Designing an antibody against a phage tail assembly chaperone

How can an antibody cover oily side chains without stranding the charged groups beside them? This site on a phage tail assembly chaperone from Pseudomonadota poses that problem, with helices and a loop that mix leucine, methionine and phenylalanine with glutamate and lysine.

Target sequence: MTNVTITPSEQIIKAATKELVVDDALGRKITLRKPSPLANLDFAKAAGGSELNMLYLAEVAHLKFVCAIDGEPVPTPASEAQLRALYQRLGEEGNEAAQRGVAASFINVATSESELKNS

Starting antibody Fv: VH: QVQLVESGGGVVRPGRSLRLSCAASGFTFSEYDMNWVRQAPGKGLEWVAYIMKGSLFPYYRDSVKGRFTISRDDSKNTLYLQMNSLRTEDTAVYYCARPDIRRENGRLTLHGLDVWGLGTTVTVSS VL: DIVMTQSPLSLSVTPGEPASISCRSSQSLVYNDDQNVLDWYLQKPGHSPQLLIYLASERFSGVPDRFSGSGSGTEYTLKISRVEAEDVGVYYCMQGLQVRYTFGQGTKLEIK

Modelled complex:
């Protein structure tokens, strides 16, 4: 059995379910949060609306969860130009980390509510 | 063995509701987008609804928008289609289908709808 | 929505002879300059659809090599080099470029 050490901030994030911080391969800290309903609507328009490209959406869907990089706030993209700018700013390392964090915590995971029910 | 099995079909009168389920096994359901596709008797295939992993971005064909709701419960490995205000033109066999999206050489590619369920029959008649 | 048009809609083939089915899209299915996001499916009588070809020309696992796909842009072809009795059914092309997937009308293949 391997011992896993969870840092205090990771424990707090897992319990609260509001924000998750992931480290990218360049050492940046990327903060993820569930977008508001309005931000989600604006993102859907920015990503192509009714002509939404399937693979393009798969590439950029994680961007709506990014709310900070190294503690500096990042607005949810509301135009294709803003989507592309954030995608470029994150680069390969940042996009990988954000995608991993979204998959671990925001894709069908009720972390704080599930923990309360199980306690 | 990778499998999708639909259930919840039946015979109902127009204006009623049905809820379809699609049970997934043999793969990590939470990592895949999912679709509903239908086929009216003697007719071709017609896409109905899509939902991204994480219950993101539900999309519908225009003729069912506002009446049908696609959802998923990844803890139960199950896809759902809530069908309200059913019409005779909704009569069909309903399939769930899994798109296989892979990252190859840093790029996403679609390897088709590689897993289909067996189908469940919905009949809407007066 | 992207309209997919198949021809012919019905095909009767002598066993051992070739068959060819075409699919035309109302707009290009090319993504990232080189991905033709076009699939081919077979629905055998009484069965659910099964994937044959993805990305216009890539055979799905287990599909016999007598099936081949080609084409690009807005025009695509499925070929069966020698039709066998088990190939009977309805063939559909599908575009996977947009989330709102669309299918061709289907081509029914029968044995003479």
């Amino acid at each position: 059995m391997t011992n896993v050490t969870i840092t205090p901030s990771e424990q707090i994030i897992k319990a609260a379910t509001k924000e998750l911080v992931v480290d990218d391969a360049l050492g940046r800290k990327i903060t993820l949060r569930k977008p508001s309903p309005l931000a989600n609507l604006d993102f859907a328009k920015a990503a192509g609306g009714s002509e939404l490209n399937m693979l393009y959406l798969a590439e950029v869907a994680h961007l709506k969860f990014v709310c900070a990089i190294d503690g500096e706030p990042v607005p949810t993209p509301a135009s294709e130009a803003q989507l592309r700018a954030l995608y470029q700013r994150l680069g390969e390392e940042g996009n990988e980390a954000a995608q991993r964090g979204v998959a671990a915590s925001f894709i069908n995971v009720a972390t704080s509510e599930s923990e309360l029910k199980n306690s | 063995q990778v499998q999708l099995v639909e259930s919840g079909g039946g015979v109902v009168r127009p204006g009623r509701s049905l809820r379809l389920s699609c049970a997934a096994s043999g793969f990590t359901f939470s990592e895949y987008d999912m679709n509903w596709v239908r086929q009216a008797p003697g007719k071709g295939l017609e896409w109905v609804a899509y939902i991204m992993k994480g219950s993101l971005f539900p999309y519908y064909r225009d003729s069912v928008k506002g009446r049908f709701t696609i959802s998923r419960d990844d803890s139960k490995n199950t896809l759902y289609l809530q069908m309200n205000s059913l019409r005779t033109e909704d009569t069909a066999v309903y399939y769930c289908a899994r798109p296989d999206i892979r990252r190859e050489n840093g790029r996403l590619t679609l390897h088709g709808l590689d897993v289909w369920g067996l189908g469940t029959t919905v009949t809407v008649s007066s | 929505d992207i309209v997919m048009t198949q021809s012919p809609l019905s095909l009767s083939v002598t066993p051992g002879e070739p068959a060819s089915i075409s699919c035309r899209s109302s707009q290009s299915l090319v993504y990232n300059d080189d991905q033709n996001v076009l699939d081919w499916y077979l629905q055998k009588p009484g069965h659910s659809p099964q994937l044959l070809i993805y990305l216009a020309s890539e055979r799905f696992s287990g599909v016999p090599d007598r099936f081949s796909g080609s084409g690009s842009g807005t025009e695509y072809t499925l070929k069966i080099s020698r039709v066998e009795a088990e190939d009977v059914g309805v063939y559909y092309c599908m575009q996977g470029l947009q989330v709102r997937y669309t299918f061709g009308q289907g081509t029914k293949l029968e044995i003479k």

Every structure and binding effect here comes from a model's assessment of the interface, and none is measured. Binder residues carry HC (heavy chain) or LC (light chain), and unprefixed residues belong to the target. Numbering is sequential along each chain. Each variant is made from, and compared with, the working design, meaning the best so far.

What happens when HC G54A adds a methyl group in CDR-H2 while LC Y31G removes a ring from CDR-L1?

Result: Computed binding goes down sharply, and the model cannot place the antibody reliably. In the starting design, HC Gly54 only grazes the target, whereas LC Tyr31 rests against Asn53, Leu55 and Tyr56 and hydrogen-bonds to the Tyr56 backbone. This pair alone cannot assign the blame.

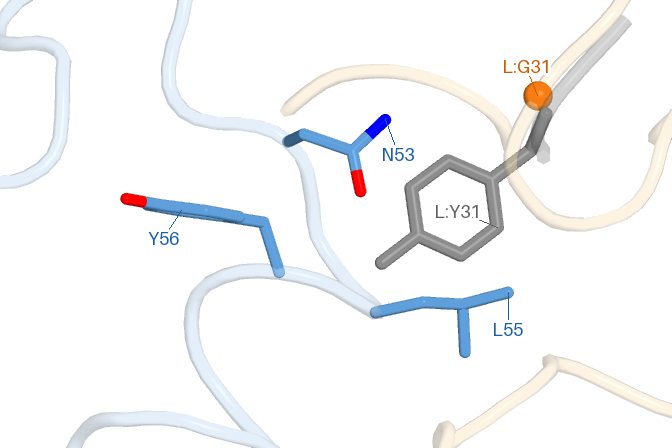
LC Y31G, overlaid on the earlier pose near Asn53, Leu55 and Tyr56, with the old side chain gray, the new orange and target residues blue. Only one of the repeated predictions is pictured each time, with dashes for its possible hydrogen bonds; some don't hold up in repeat predictions, and the text doesn't count them.

Does shortening a CDR-H3 side chain with HC I101V matter?

Result: The variant ranks about the same. Valine keeps isoleucine's contact with Met54 and also touches Leu55, so either branched side chain seems adequate. HC Ile101 stays.

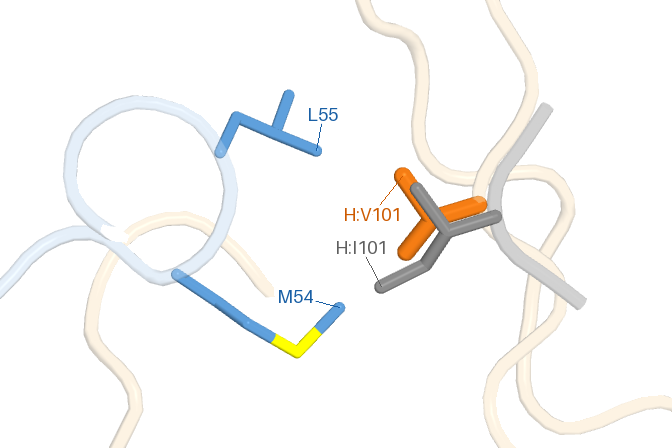
HC I101V beside Met54 and Leu55.

How does a small amide fare in place of a CDR-H2 ring, in HC Y50N?

Result: It is predicted to bind worse. Asparagine still meets Met54, but HC Tyr59 loses Leu52, HC Ile101 loses Met54, and LC Tyr31 loses its hydrogen bond. The ring may brace the surrounding interface.

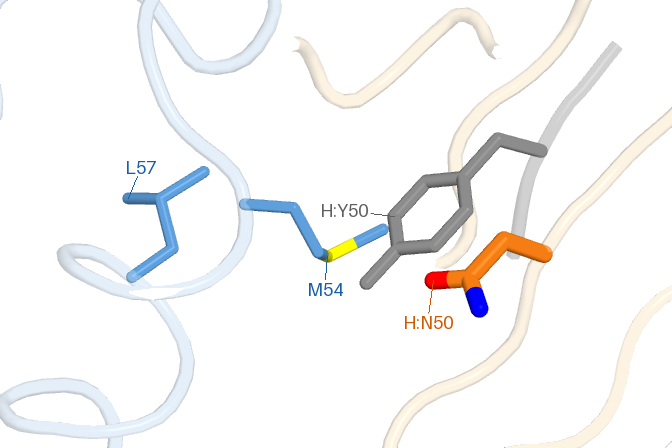
HC Y50N beside Met54 and Leu57.

What does a positive charge in CDR-H2 do, through HC L56R?

Result: This is expected to reduce affinity greatly. Leucine lies against Phe65, while the arginine variant has no dependable pose. A cation may be poorly suited to a nonpolar spot near Lys64.

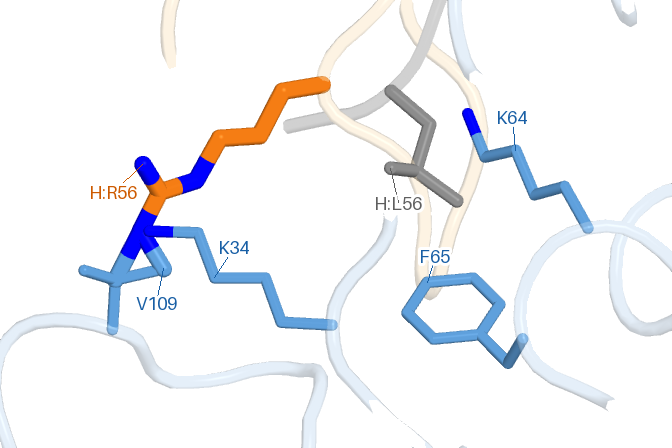
HC L56R with Lys34, Lys64, Phe65 and Val109.

What does HC G54A do on its own?

Result: Computed binding is essentially unchanged, and glycine stays. Alanine turns a glancing contact with Ile107 into packing, while HC Phe57 loses Lys64. This points to LC Y31G as the cause of the earlier pair's decline.

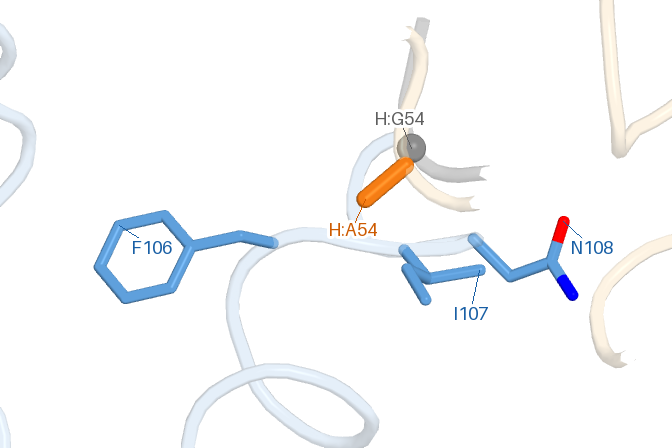
HC G54A near Phe106, Ile107 and Asn108.

What follows when HC P58E exchanges a CDR-H2 proline for an acid?

Result: The variant ranks better and becomes the working design. Neither residue touches the target consistently, but the backbone of HC Leu56 gains a hydrogen bond to Lys64. Removing proline's constraint may let the loop settle differently.

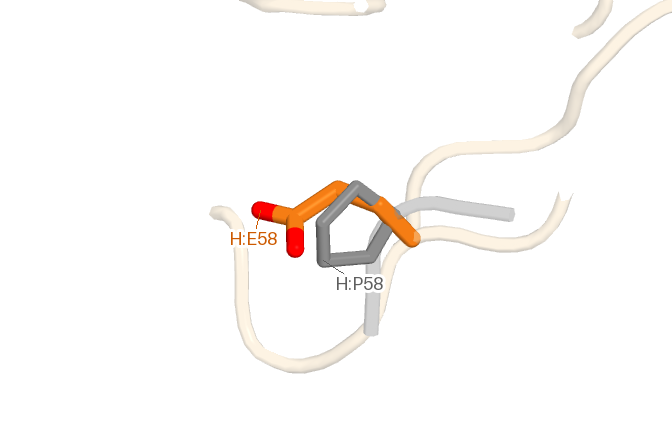
HC P58E, with no target residue close enough to draw.

How does asparagine serve in CDR-L1, with LC Y31N?

Result: By the model, the antibody is far less likely to bind, and its placement becomes uncertain. An amide can form hydrogen bonds, but it probably lacks the reach and surface that tyrosine offers Asn53, Leu55 and Tyr56.

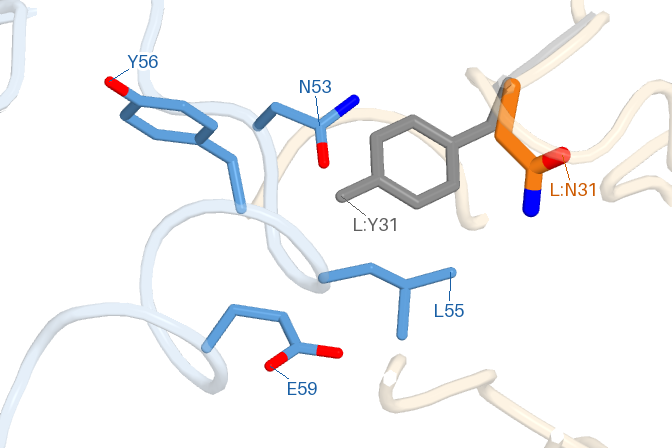
LC Y31N, overlaid on the earlier pose near Asn53, Leu55, Tyr56 and Glu59.

What about a negative charge in CDR-H2, from HC L56E?

Result: Computed binding goes down. Glutamate forms a salt bridge with Lys64 and a backbone hydrogen bond to Asn40, but gives up leucine's Phe65 contact and backbone bond to Lys64. Together with the arginine variant, this suggests that the position prefers a nonpolar side chain.

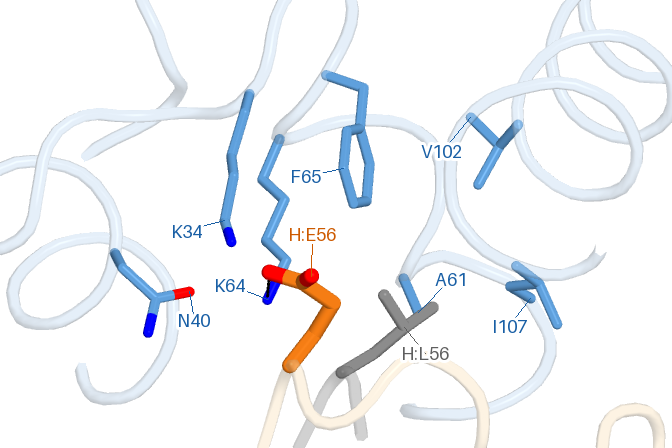
HC L56E among Asn40, Lys64 and Phe65.

How does a small hydrophobic residue compare with the CDR-L1 tyrosine, in LC Y31V?

Result: It ranks worse. Of tyrosine's partners, valine retains only Leu55, and LC Leu97 loses its backbone hydrogen bond to Asn53, although HC Leu110 gains Leu55. The remaining nonpolar contact may explain why valine costs less than asparagine.

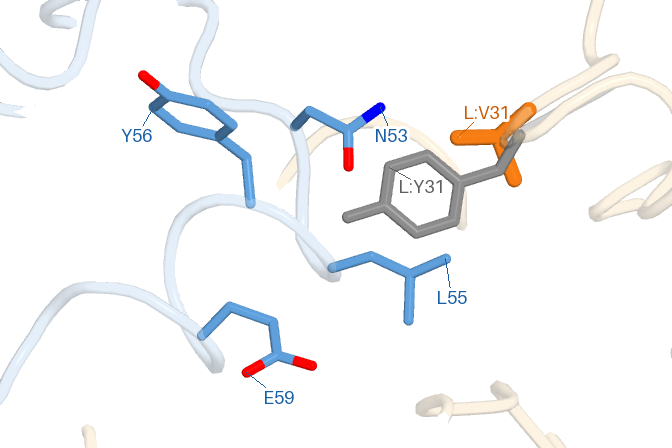
LC Y31V beside Asn53, Leu55, Tyr56 and Glu59.

Does branching a CDR-H2 side chain with HC M52I make a difference?

Result: The substitution is expected to reduce affinity. Methionine spans Leu57 and Ala61, whereas isoleucine reaches only Leu57. HC Phe57 picks up Ala44, but methionine's flexible length appears more valuable.

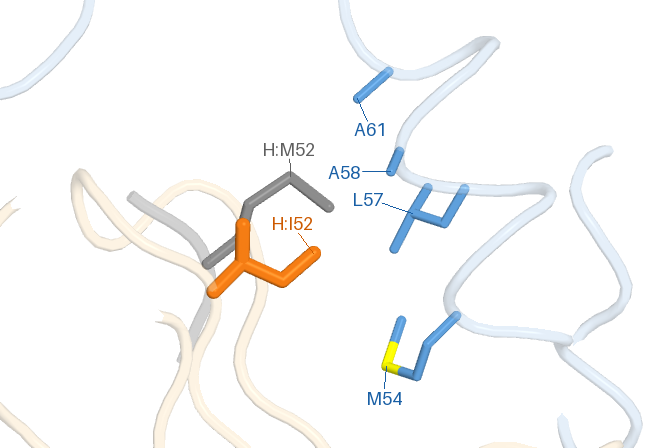
HC M52I with Met54, Leu57, Ala58 and Ala61.

What if HC L56M puts a longer, unbranched side chain into CDR-H2?

Result: Computed binding goes up, and the substitution joins HC P58E in the working design. Methionine keeps the same Phe65 contact and backbone bond to Lys64, so the contacts do not explain the gain.

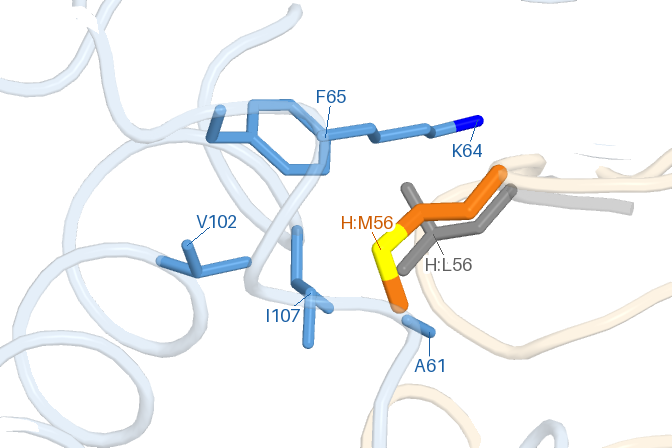
HC L56M among Ala61, Lys64, Phe65 and Val102.

How does CDR-L3 respond to the polar substitution LC L97N?

Result: The variant is predicted to bind worse. Leucine's backbone hydrogen-bonds to the backbone of Met54, while asparagine bonds to Asn53 through both backbone and side chain. Despite added packing elsewhere, the new bonds may not repay the cost of taking an amide out of water.

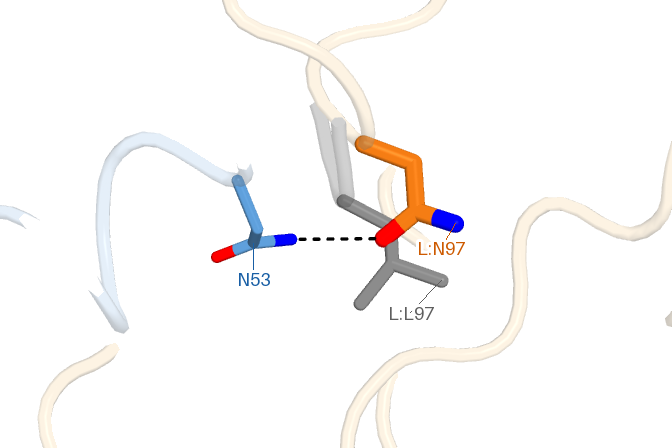
LC L97N beside Asn53.

What comes of giving CDR-H3 another positive charge with HC L108K?

Result: Binding becomes less likely, by the model. Leucine covers Ala58 and Glu59. Lysine keeps Glu59 and adds a backbone hydrogen bond to it, but loses Ala58 as the pose shifts. No salt bridge forms, a reminder that neighboring opposite charges need not pair.

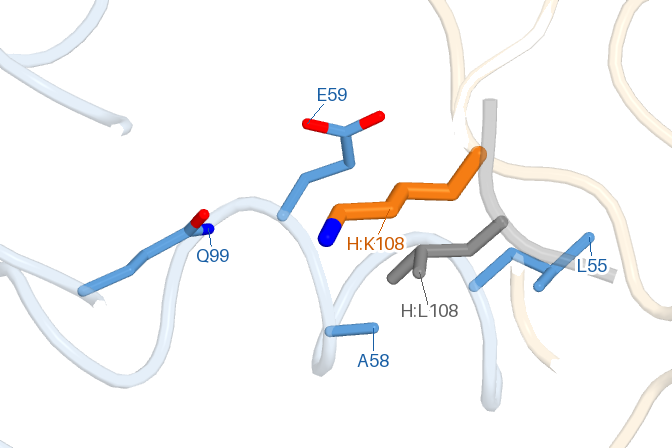
HC L108K near Leu55, Ala58, Glu59 and Gln99.

What does an aromatic ring do in CDR-L3, through LC Q98Y?

Result: This variant ranks worse. Glutamine sits against Glu51, but tyrosine only skims that stretch of the target. HC Ile101 also loses Met54, and new CDR-H2 contacts with Ala61 and Leu57 apparently do not compensate.

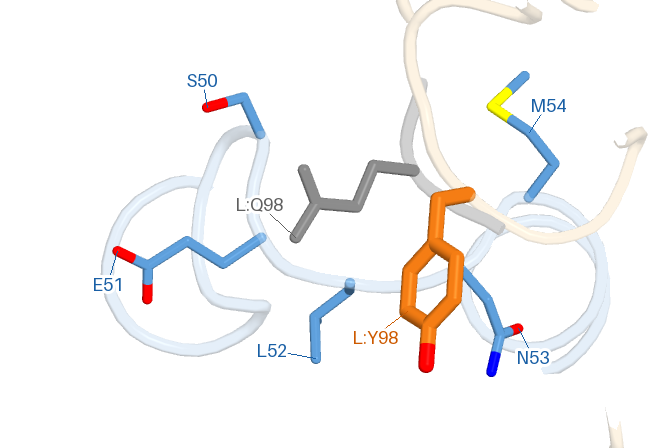
LC Q98Y along Glu51, Leu52, Asn53 and Met54.

What happens when CDR-H2 becomes more polar through HC G54S and HC F57E together?

Result: The pair is expected to enhance affinity, and both enter the working design. HC Phe57 touches Phe43, Ala44, Leu57, Ala61 and Lys64, whereas glutamate keeps Phe43 and forms a salt bridge with Lys64. HC Ser54, like glycine, hardly meets the target. Meanwhile HC Met56 gains Ala61 and His62, and HC Tyr59 gains Leu57. The salt bridge is a plausible contributor, but neither substitution is tested alone.

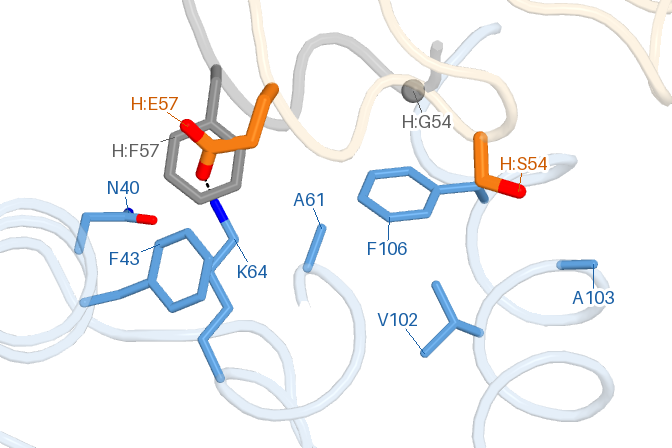
HC F57E and HC G54S with Phe43, Ala61, Lys64, Val102 and Phe106.

With these neighbors changed, how does a return to leucine, HC M56L, fare?

Result: Computed binding goes down. Leucine retains Ala61, Phe65 and the backbone bond to Lys64, but misses methionine's contacts with His62 and Val102. Elsewhere, HC Ile101 loses Met54 and HC Leu108 gains a backbone bond to Glu59. Methionine's reach probably fills this hollow more completely.

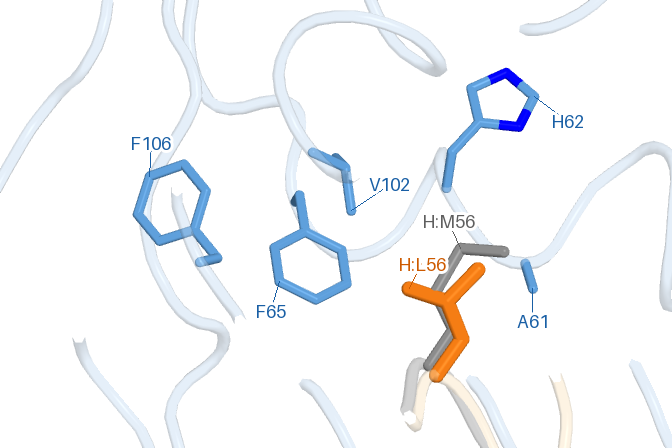
HC M56L among Ala61, His62, Phe65 and Val102.

The best design overall carries HC G54S, HC L56M, HC F57E and HC P58E, all in CDR-H2. It ranks far better than the start, and its interface is predicted with confidence.

Final sequence: VH: QVQLVESGGGVVRPGRSLRLSCAASGFTFSEYDMNWVRQAPGKGLEWVAYIMKSSMEEYYRDSVKGRFTISRDDSKNTLYLQMNSLRTEDTAVYYCARPDIRRENGRLTLHGLDVWGLGTTVTVSS VL: DIVMTQSPLSLSVTPGEPASISCRSSQSLVYNDDQNVLDWYLQKPGHSPQLLIYLASERFSGVPDRFSGSGSGTEYTLKISRVEAEDVGVYYCMQGLQVRYTFGQGTKLEIK

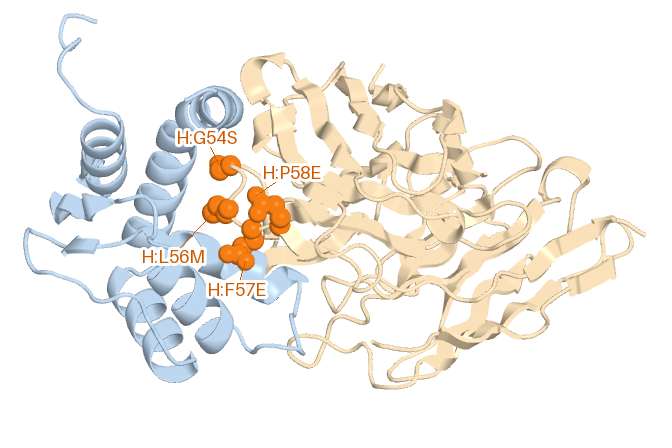
The final complex, with the target pale blue, the binder pale orange and side chains that differ from the start as orange spheres.

So what does this target want? The predictions favor flexible, nonpolar side chains against its helices: HC Met52 over Leu57 and Ala61, and HC Met56 among Ala61, His62, Phe65 and Val102. They also favor HC Leu108 over Ala58, and rings at HC Tyr50, on Met54, and LC Tyr31, which meets Leu55 and bonds to the Tyr56 backbone. Isoleucine or valine serves at HC position 101.

In the modelled interface, HC Glu57 pairs with Lys64 and HC Arg103 with Glu59, while the backbones of LC Leu97 and LC Val99 hold those of Met54 and Leu52. The model prefers glutamate to proline at HC position 58, even without steady contact.

The predictions argue against shrinking either of those tyrosines, branching either methionine, charging HC position 56, or placing lysine at HC position 108, asparagine at LC position 97 or tyrosine at LC position 98.